# Substitutions in a minibinder against a bacterial helix-turn-helix protein

The target is a bacterial helix-turn-helix type 11 domain-containing protein.

Target sequence: MQKIFMTAKEVQDFLEVSKTTAYQLINEMNQELTKLGYRVQRGKVNRQYFIEKYCYGNEVRKEV

Starting binder: GPTPDEIMQQAIEAAGQFREALEDPENGERKLRRTIRKLKRLIDAVQRHIDEARRLGDKRQLRRVQKLFKKFQKILKRFQRSLKEFIKRMAQ

Backbone model:
Amino acid sequence: MQKIFMTAKEVQDFLEVSKTTAYQLINEMNQELTKLGYRVQRGKVNRQYFIEKYCYGNEVRKEV
Amino acid sequence: GPTPDEIMQQAIEAAGQFREALEDPENGERKLRRTIRKLKRLIDAVQRHIDEARRLGDKRQLRRVQKLFKKFQKILKRFQRSLKEFIKRMAQ
């Protein structure tokens, strides 16, 4: 069964960031997804979007 | 072999397993090493996708899987560094 969303814990563990930072990044990604017309869920992020951003694309440079 | 999406899903799972193992003083080193071996196998699978994309002349796919390979190499370095720190902590 294919998951649609990444949980905050999955984001935190994969990127090795704090819980606060993980929720901040999720919020930022969801703001962009909403502008693009995608469905969002509070506290989670579209899995495919996360993968495209952090695995296939350039990593965002931040103090993470 | 696994698809790139399946490889990425397994890498996300491995990150969670690795973080959990850091909290296990008795079995943590063994679990950390097992997770590193898993990540190395995922990197080998990505290399096979790179080889296939080159063979087919699929430049778009080649670019995508090369970026994935570079990302996984960075994750591997992080895991290896964390294992070294774990071992140092347990030796004190």

All structures and binding changes here come from a prediction model's scoring of the interface, with nothing measured at the bench.

## 1. K74->R

Binder K74, on helix 3, only grazes target E59. The substitution is predicted to be neutral, and the starting design remains the running best. R74 finds no lasting partner, which suggests that this position contributes little.

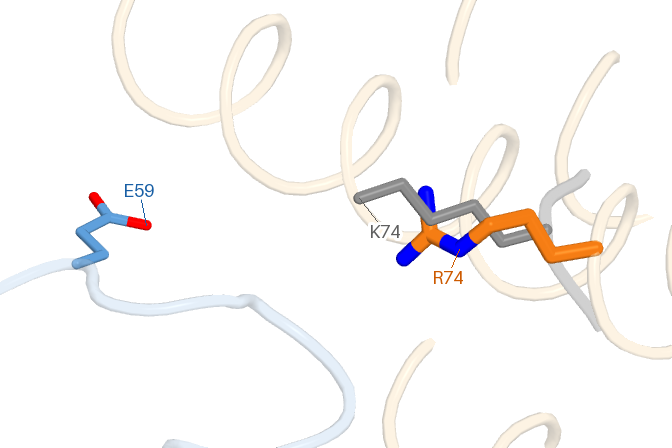
K74->R near target E59, with the old side chain gray, the new one orange and target residues blue. Here and below, any dashes link polar atoms that lie close in one sampled model; some don't hold up in repeat predictions, and the text doesn't count them.

## 2. I12->Y

On binder helix 1, I12 nestles against target M6, E10, F14 and I51. Tyrosine is predicted to be severely damaging and is dropped. The variant cannot be placed reliably on the target; its large, hydroxyl-bearing ring may not fit this mostly nonpolar patch.

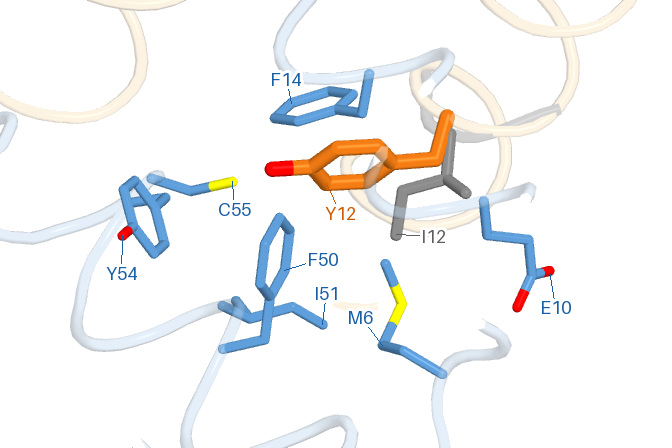
I12->Y laid onto the earlier design's pose, among target M6, E10, F14 and I51.

## 3. G16->K

Binder G16, on helix 1, lies just within reach of target D13. The lysine variant ranks far worse and is set aside. Its binding geometry is uncertain, but a long side chain may crowd the interface where glycine leaves room, outweighing any attraction to the aspartate.

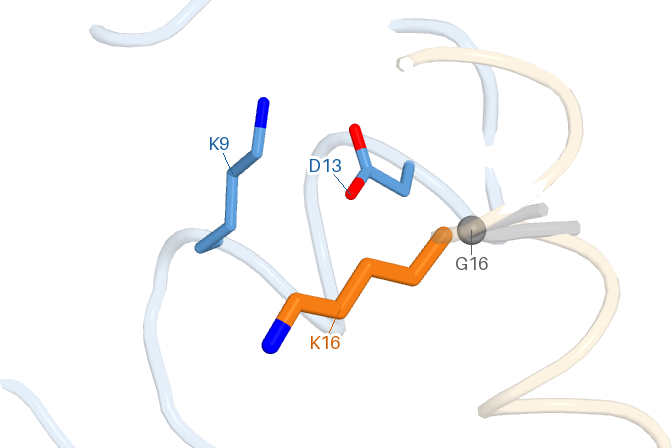
G16->K with target K9 and D13.

## 4. R78->E

From binder helix 3, R78 hydrogen bonds to the target's F14 backbone and lies against E16, forming a salt bridge. Glutamate is predicted to impair binding, so arginine stays. No dependable arrangement emerges, though the charge reversal probably turns attraction to target E16 into repulsion and removes a hydrogen bond donor.

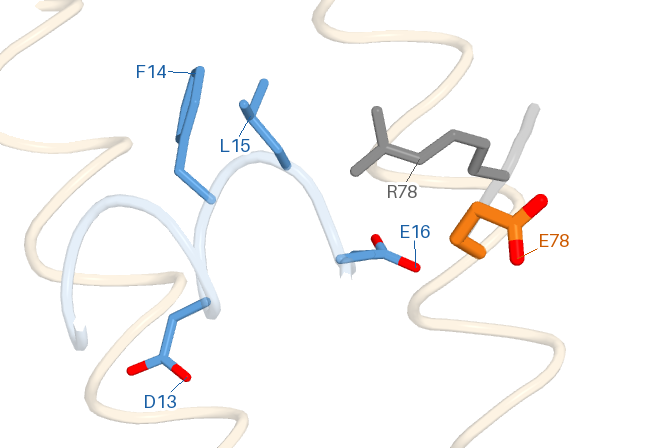
R78->E with target D13, F14, L15 and E16.

## 5. I12->V

This trial shortens binder I12 by one carbon where it meets target M6, E10, F14 and I51. The variant is far inferior by the score and is discarded. The model cannot settle on how it docks. Taken with the tyrosine result, this suggests that the patch needs a closely matched size and shape.

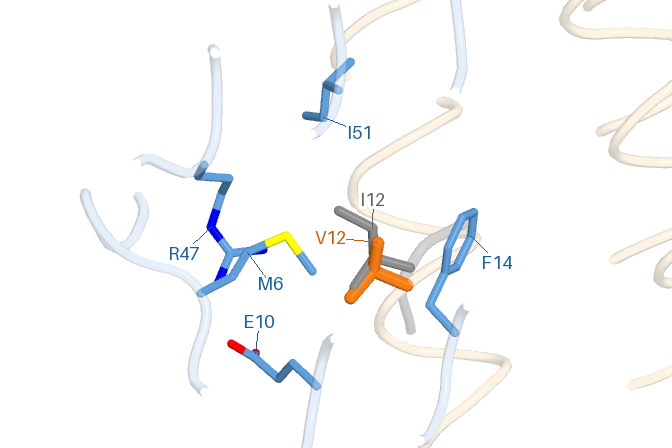
I12->V with target M6, E10, F14, R47 and I51.

## 6. D5->G

Binder D5, early in helix 1, brushes target Q48 and Y56. Removing its side chain is predicted to be tolerated, leaving the running best unchanged. G5 still skims target Y56, and the aspartate apparently supplies little in this design.

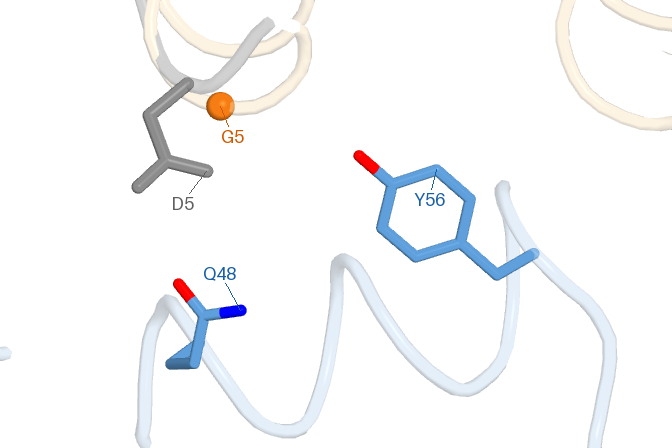
D5->G with target Q48 and Y56.

## 7. K71->I

Binder K71, on helix 3, donates a hydrogen bond to the target's Y54 backbone and forms a salt bridge with E59. Isoleucine ranks about the same and is not adopted.

I71 rests against target F14. Elsewhere, binder Q9 gains contact with target I51, while binder R78 loses its bond to the F14 backbone. New packing may offset the lost polar interactions.

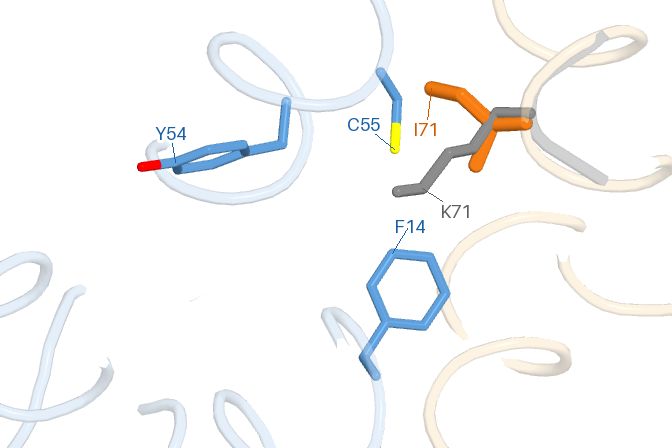
K71->I with target F14, Y54 and C55, the old binder laid onto the new pose.

## 8. K71->N

A short, neutral amide now replaces binder K71, the partner of target E59 and the Y54 backbone. The substitution is predicted to be beneficial, and this variant becomes the running best.

N71 trades those contacts for hydrogen bonds to the backbone of target C55 and G57, where a helix gives way to a loop. Helix ends expose unpaired backbone groups, and satisfying them plausibly helps this design.

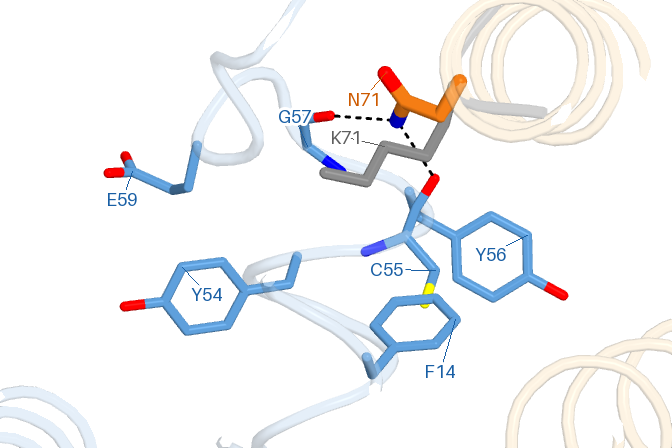
K71->N with target Y54, C55, G57 and E59.

## 9. L68->V

In the N71 design, binder L68 on helix 3 leans on target C55 and Y56. Valine is predicted to improve binding greatly and is carried forward.

V68 stays against target Y56, and its own backbone now hydrogen bonds to that of C55. Binder M8 also reaches target Y56, and binder N71 adds a bond to the target's Y54 backbone. The smaller side chain probably lets the binder settle closer, helping several positions at once.

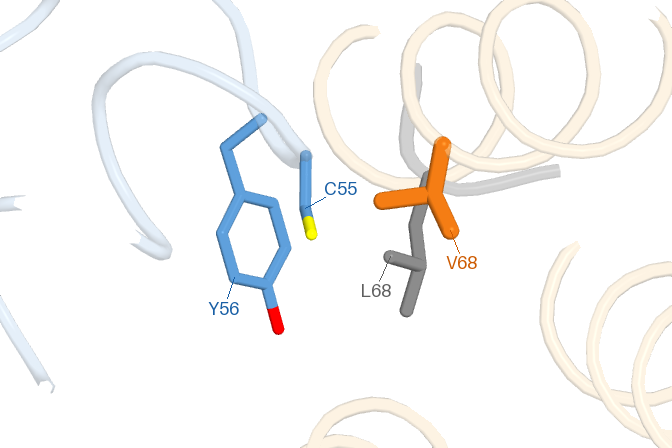
L68->V with target C55 and Y56.

## 10. R19->Y and I75->V

Binder R19 on helix 1 touches target D13, while binder I75 on helix 3 sits against target F14. Together the substitutions rank far worse than the running best, and neither is kept.

Y19 retains target D13 and adds packing and a hydrogen bond with E16, and binder K67 meets target G57. V75, however, has no stable contact. Losing nonpolar cover on target F14 is a plausible cost, but the pair does not reveal which substitution is responsible.

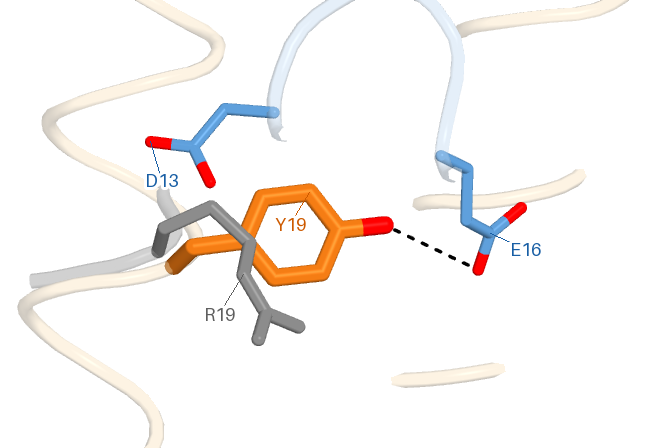
R19->Y with target D13 and E16.

## 11. A15->H

The methyl group of binder A15, on helix 1, fits against target D13 and F14. Histidine is predicted to be strongly deleterious, so alanine remains.

H15 touches target F14 and hydrogen bonds to E16 and the D13 backbone. Yet binder I12 loses target E10, and binder N71 and R78 lose their bonds to the target's Y54 and F14 backbones, respectively. Binder D5 gains a bond to target Y56 but approaches the like-charged E52. The ring seems to win local contacts by displacing the rest of the interface.

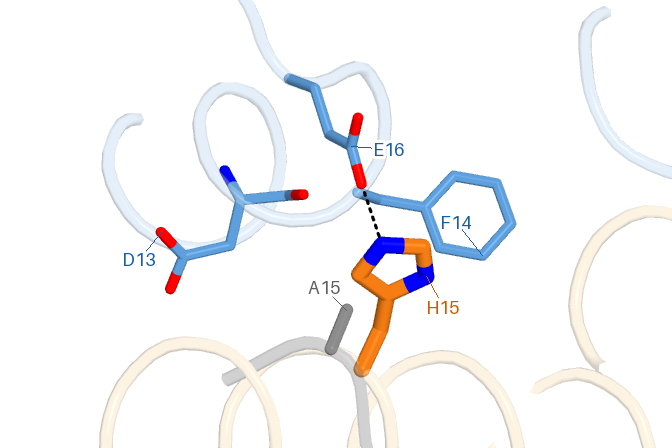
A15->H with target D13, F14 and E16.

## 12. M8->I and K67->N

Binder M8 on helix 1 lies across target I51, C55 and Y56, and binder K67 on helix 3 also touches Y56. The double substitution is superior by the score and joins V68 and N71 in the running best.

I8 keeps methionine's partners with a less flexible side chain. N67 hydrogen bonds to the target's Y56 backbone and contacts Y56, G57 and N58. Binder P4 now rests on target Y56, and binder D5 bonds to it through both backbone and side chain. Enclosing this tyrosine more fully may explain the gain, though neither substitution can be credited alone.

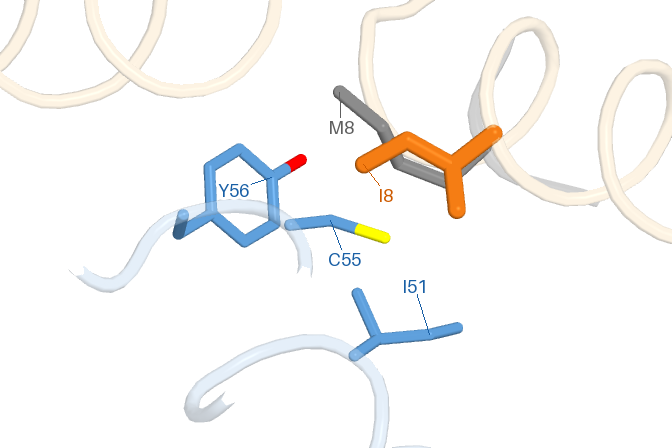
M8->I with target I51, C55 and Y56.

## 13. N71->F

Binder N71 now bonds to the backbone of target Y54, C55 and G57. Phenylalanine is predicted to be neutral, and asparagine is retained. The ring packs against target F14, L15 and C55, so buried nonpolar surface may compensate for the missing hydrogen bonds.

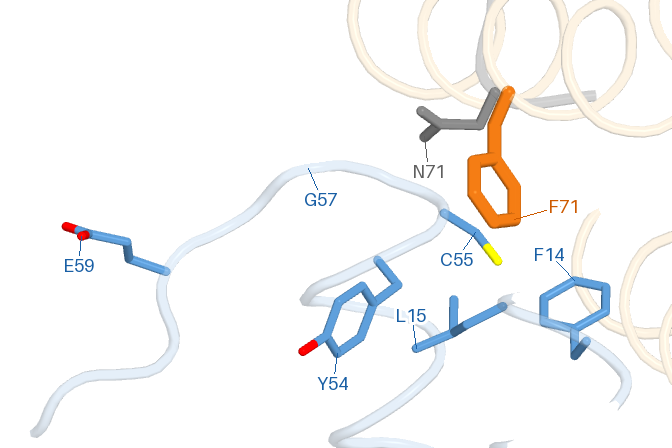
N71->F with target F14, L15, Y54, C55 and G57.

## 14. L56->A and S82->K

Binder L56, on helix 2, has no consistent target contact, and binder S82, on helix 3, scarcely reaches target E16. The pair ranks level with the running best, which stands. A56 remains out of contact, while K82 forms a salt bridge with target E16. That bridge may add little because binder R78 already pairs with the same glutamate, although the two substitutions are not tested separately.

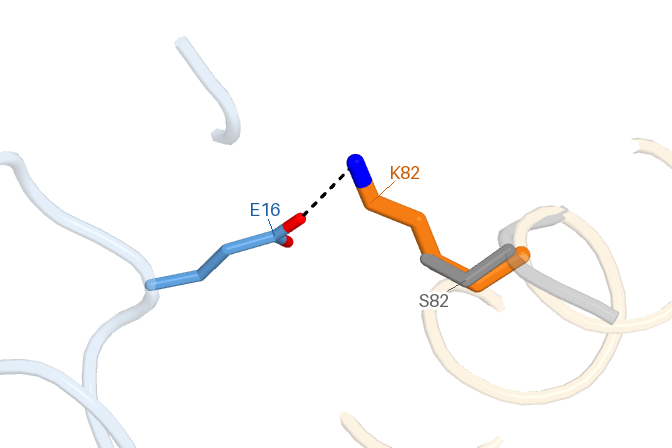
S82->K with target E16.

## 15. R64->K

On binder helix 3, R64 forms a salt bridge with target E52 and lies along Y56. Lysine is predicted to be tolerated but is not taken forward. It preserves both interactions, suggesting that either long, positive side chain serves.

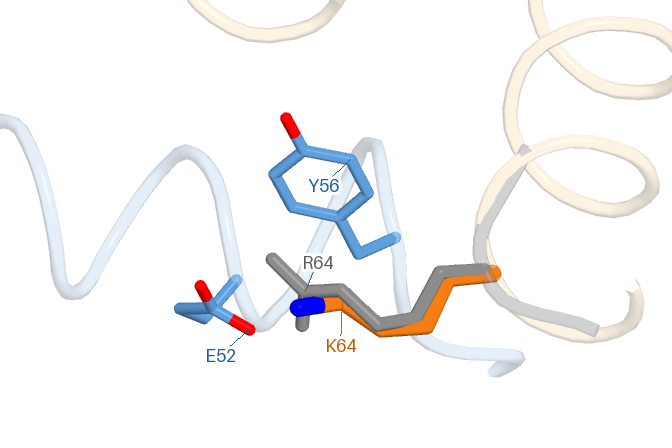
R64->K with target E52 and Y56.

## 16. N71->V

This trial removes the amide linking binder N71 to the backbone of target Y54, C55 and G57. By the score, valine is neither superior nor inferior, and the running best holds.

V71 contacts target F14, while binder N67 shifts its hydrogen bond from the target's Y56 backbone to that of C55. With N67 holding this helix end, position 71 may be free to use either polar or nonpolar contacts.

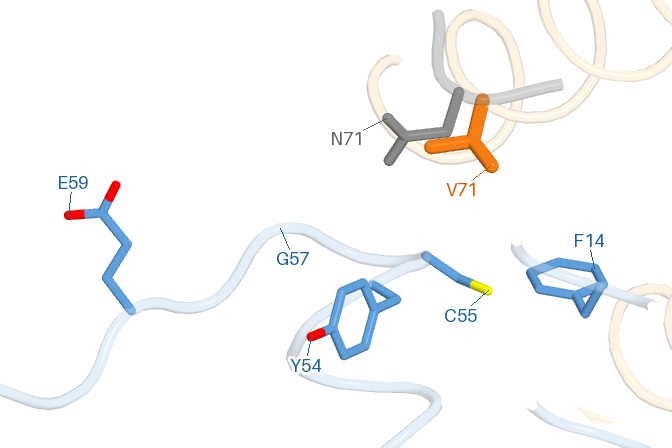
N71->V with target F14, Y54, C55 and G57.

## What this target wants from a binder

The overall best carries M8->I, K67->N, L68->V and K71->N. It ranks far better than the start, and its interface is predicted with confidence.

Final binder: GPTPDEIIQQAIEAAGQFREALEDPENGERKLRRTIRKLKRLIDAVQRHIDEARRLGDKRQLRRVQNVFKNFQKILKRFQRSLKEFIKRMAQ

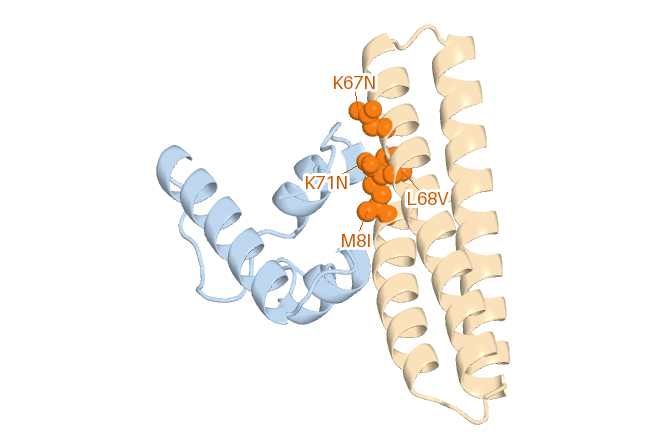
The final complex, with the target pale blue, the binder pale orange and side chains that differ from the start as orange spheres.

The predictions favor closely fitted nonpolar side chains over target F14, I51, C55 and Y56. On the binder, that means isoleucine at 12, compact valine at 68, and small residues at 15 and 16. Binder I8 and I75 complete this surface, though each is varied only alongside another substitution.

Around that core, the favored design hydrogen bonds to the target's backbone from Y54 to G57 through binder N67 and N71, while binder P4 and D5 help enclose target Y56. In this setting, position 71 also accepts phenylalanine or valine. Positive binder residues face the target's glutamates: arginine or lysine at 64 for E52, and arginine at 78 for E16.

The predictions argue against tyrosine or valine at binder position 12, bulk at 15 or 16, negative charge at 78, and R19->Y combined with I75->V. Extra contacts are not expected to help when they disturb the fit of the core.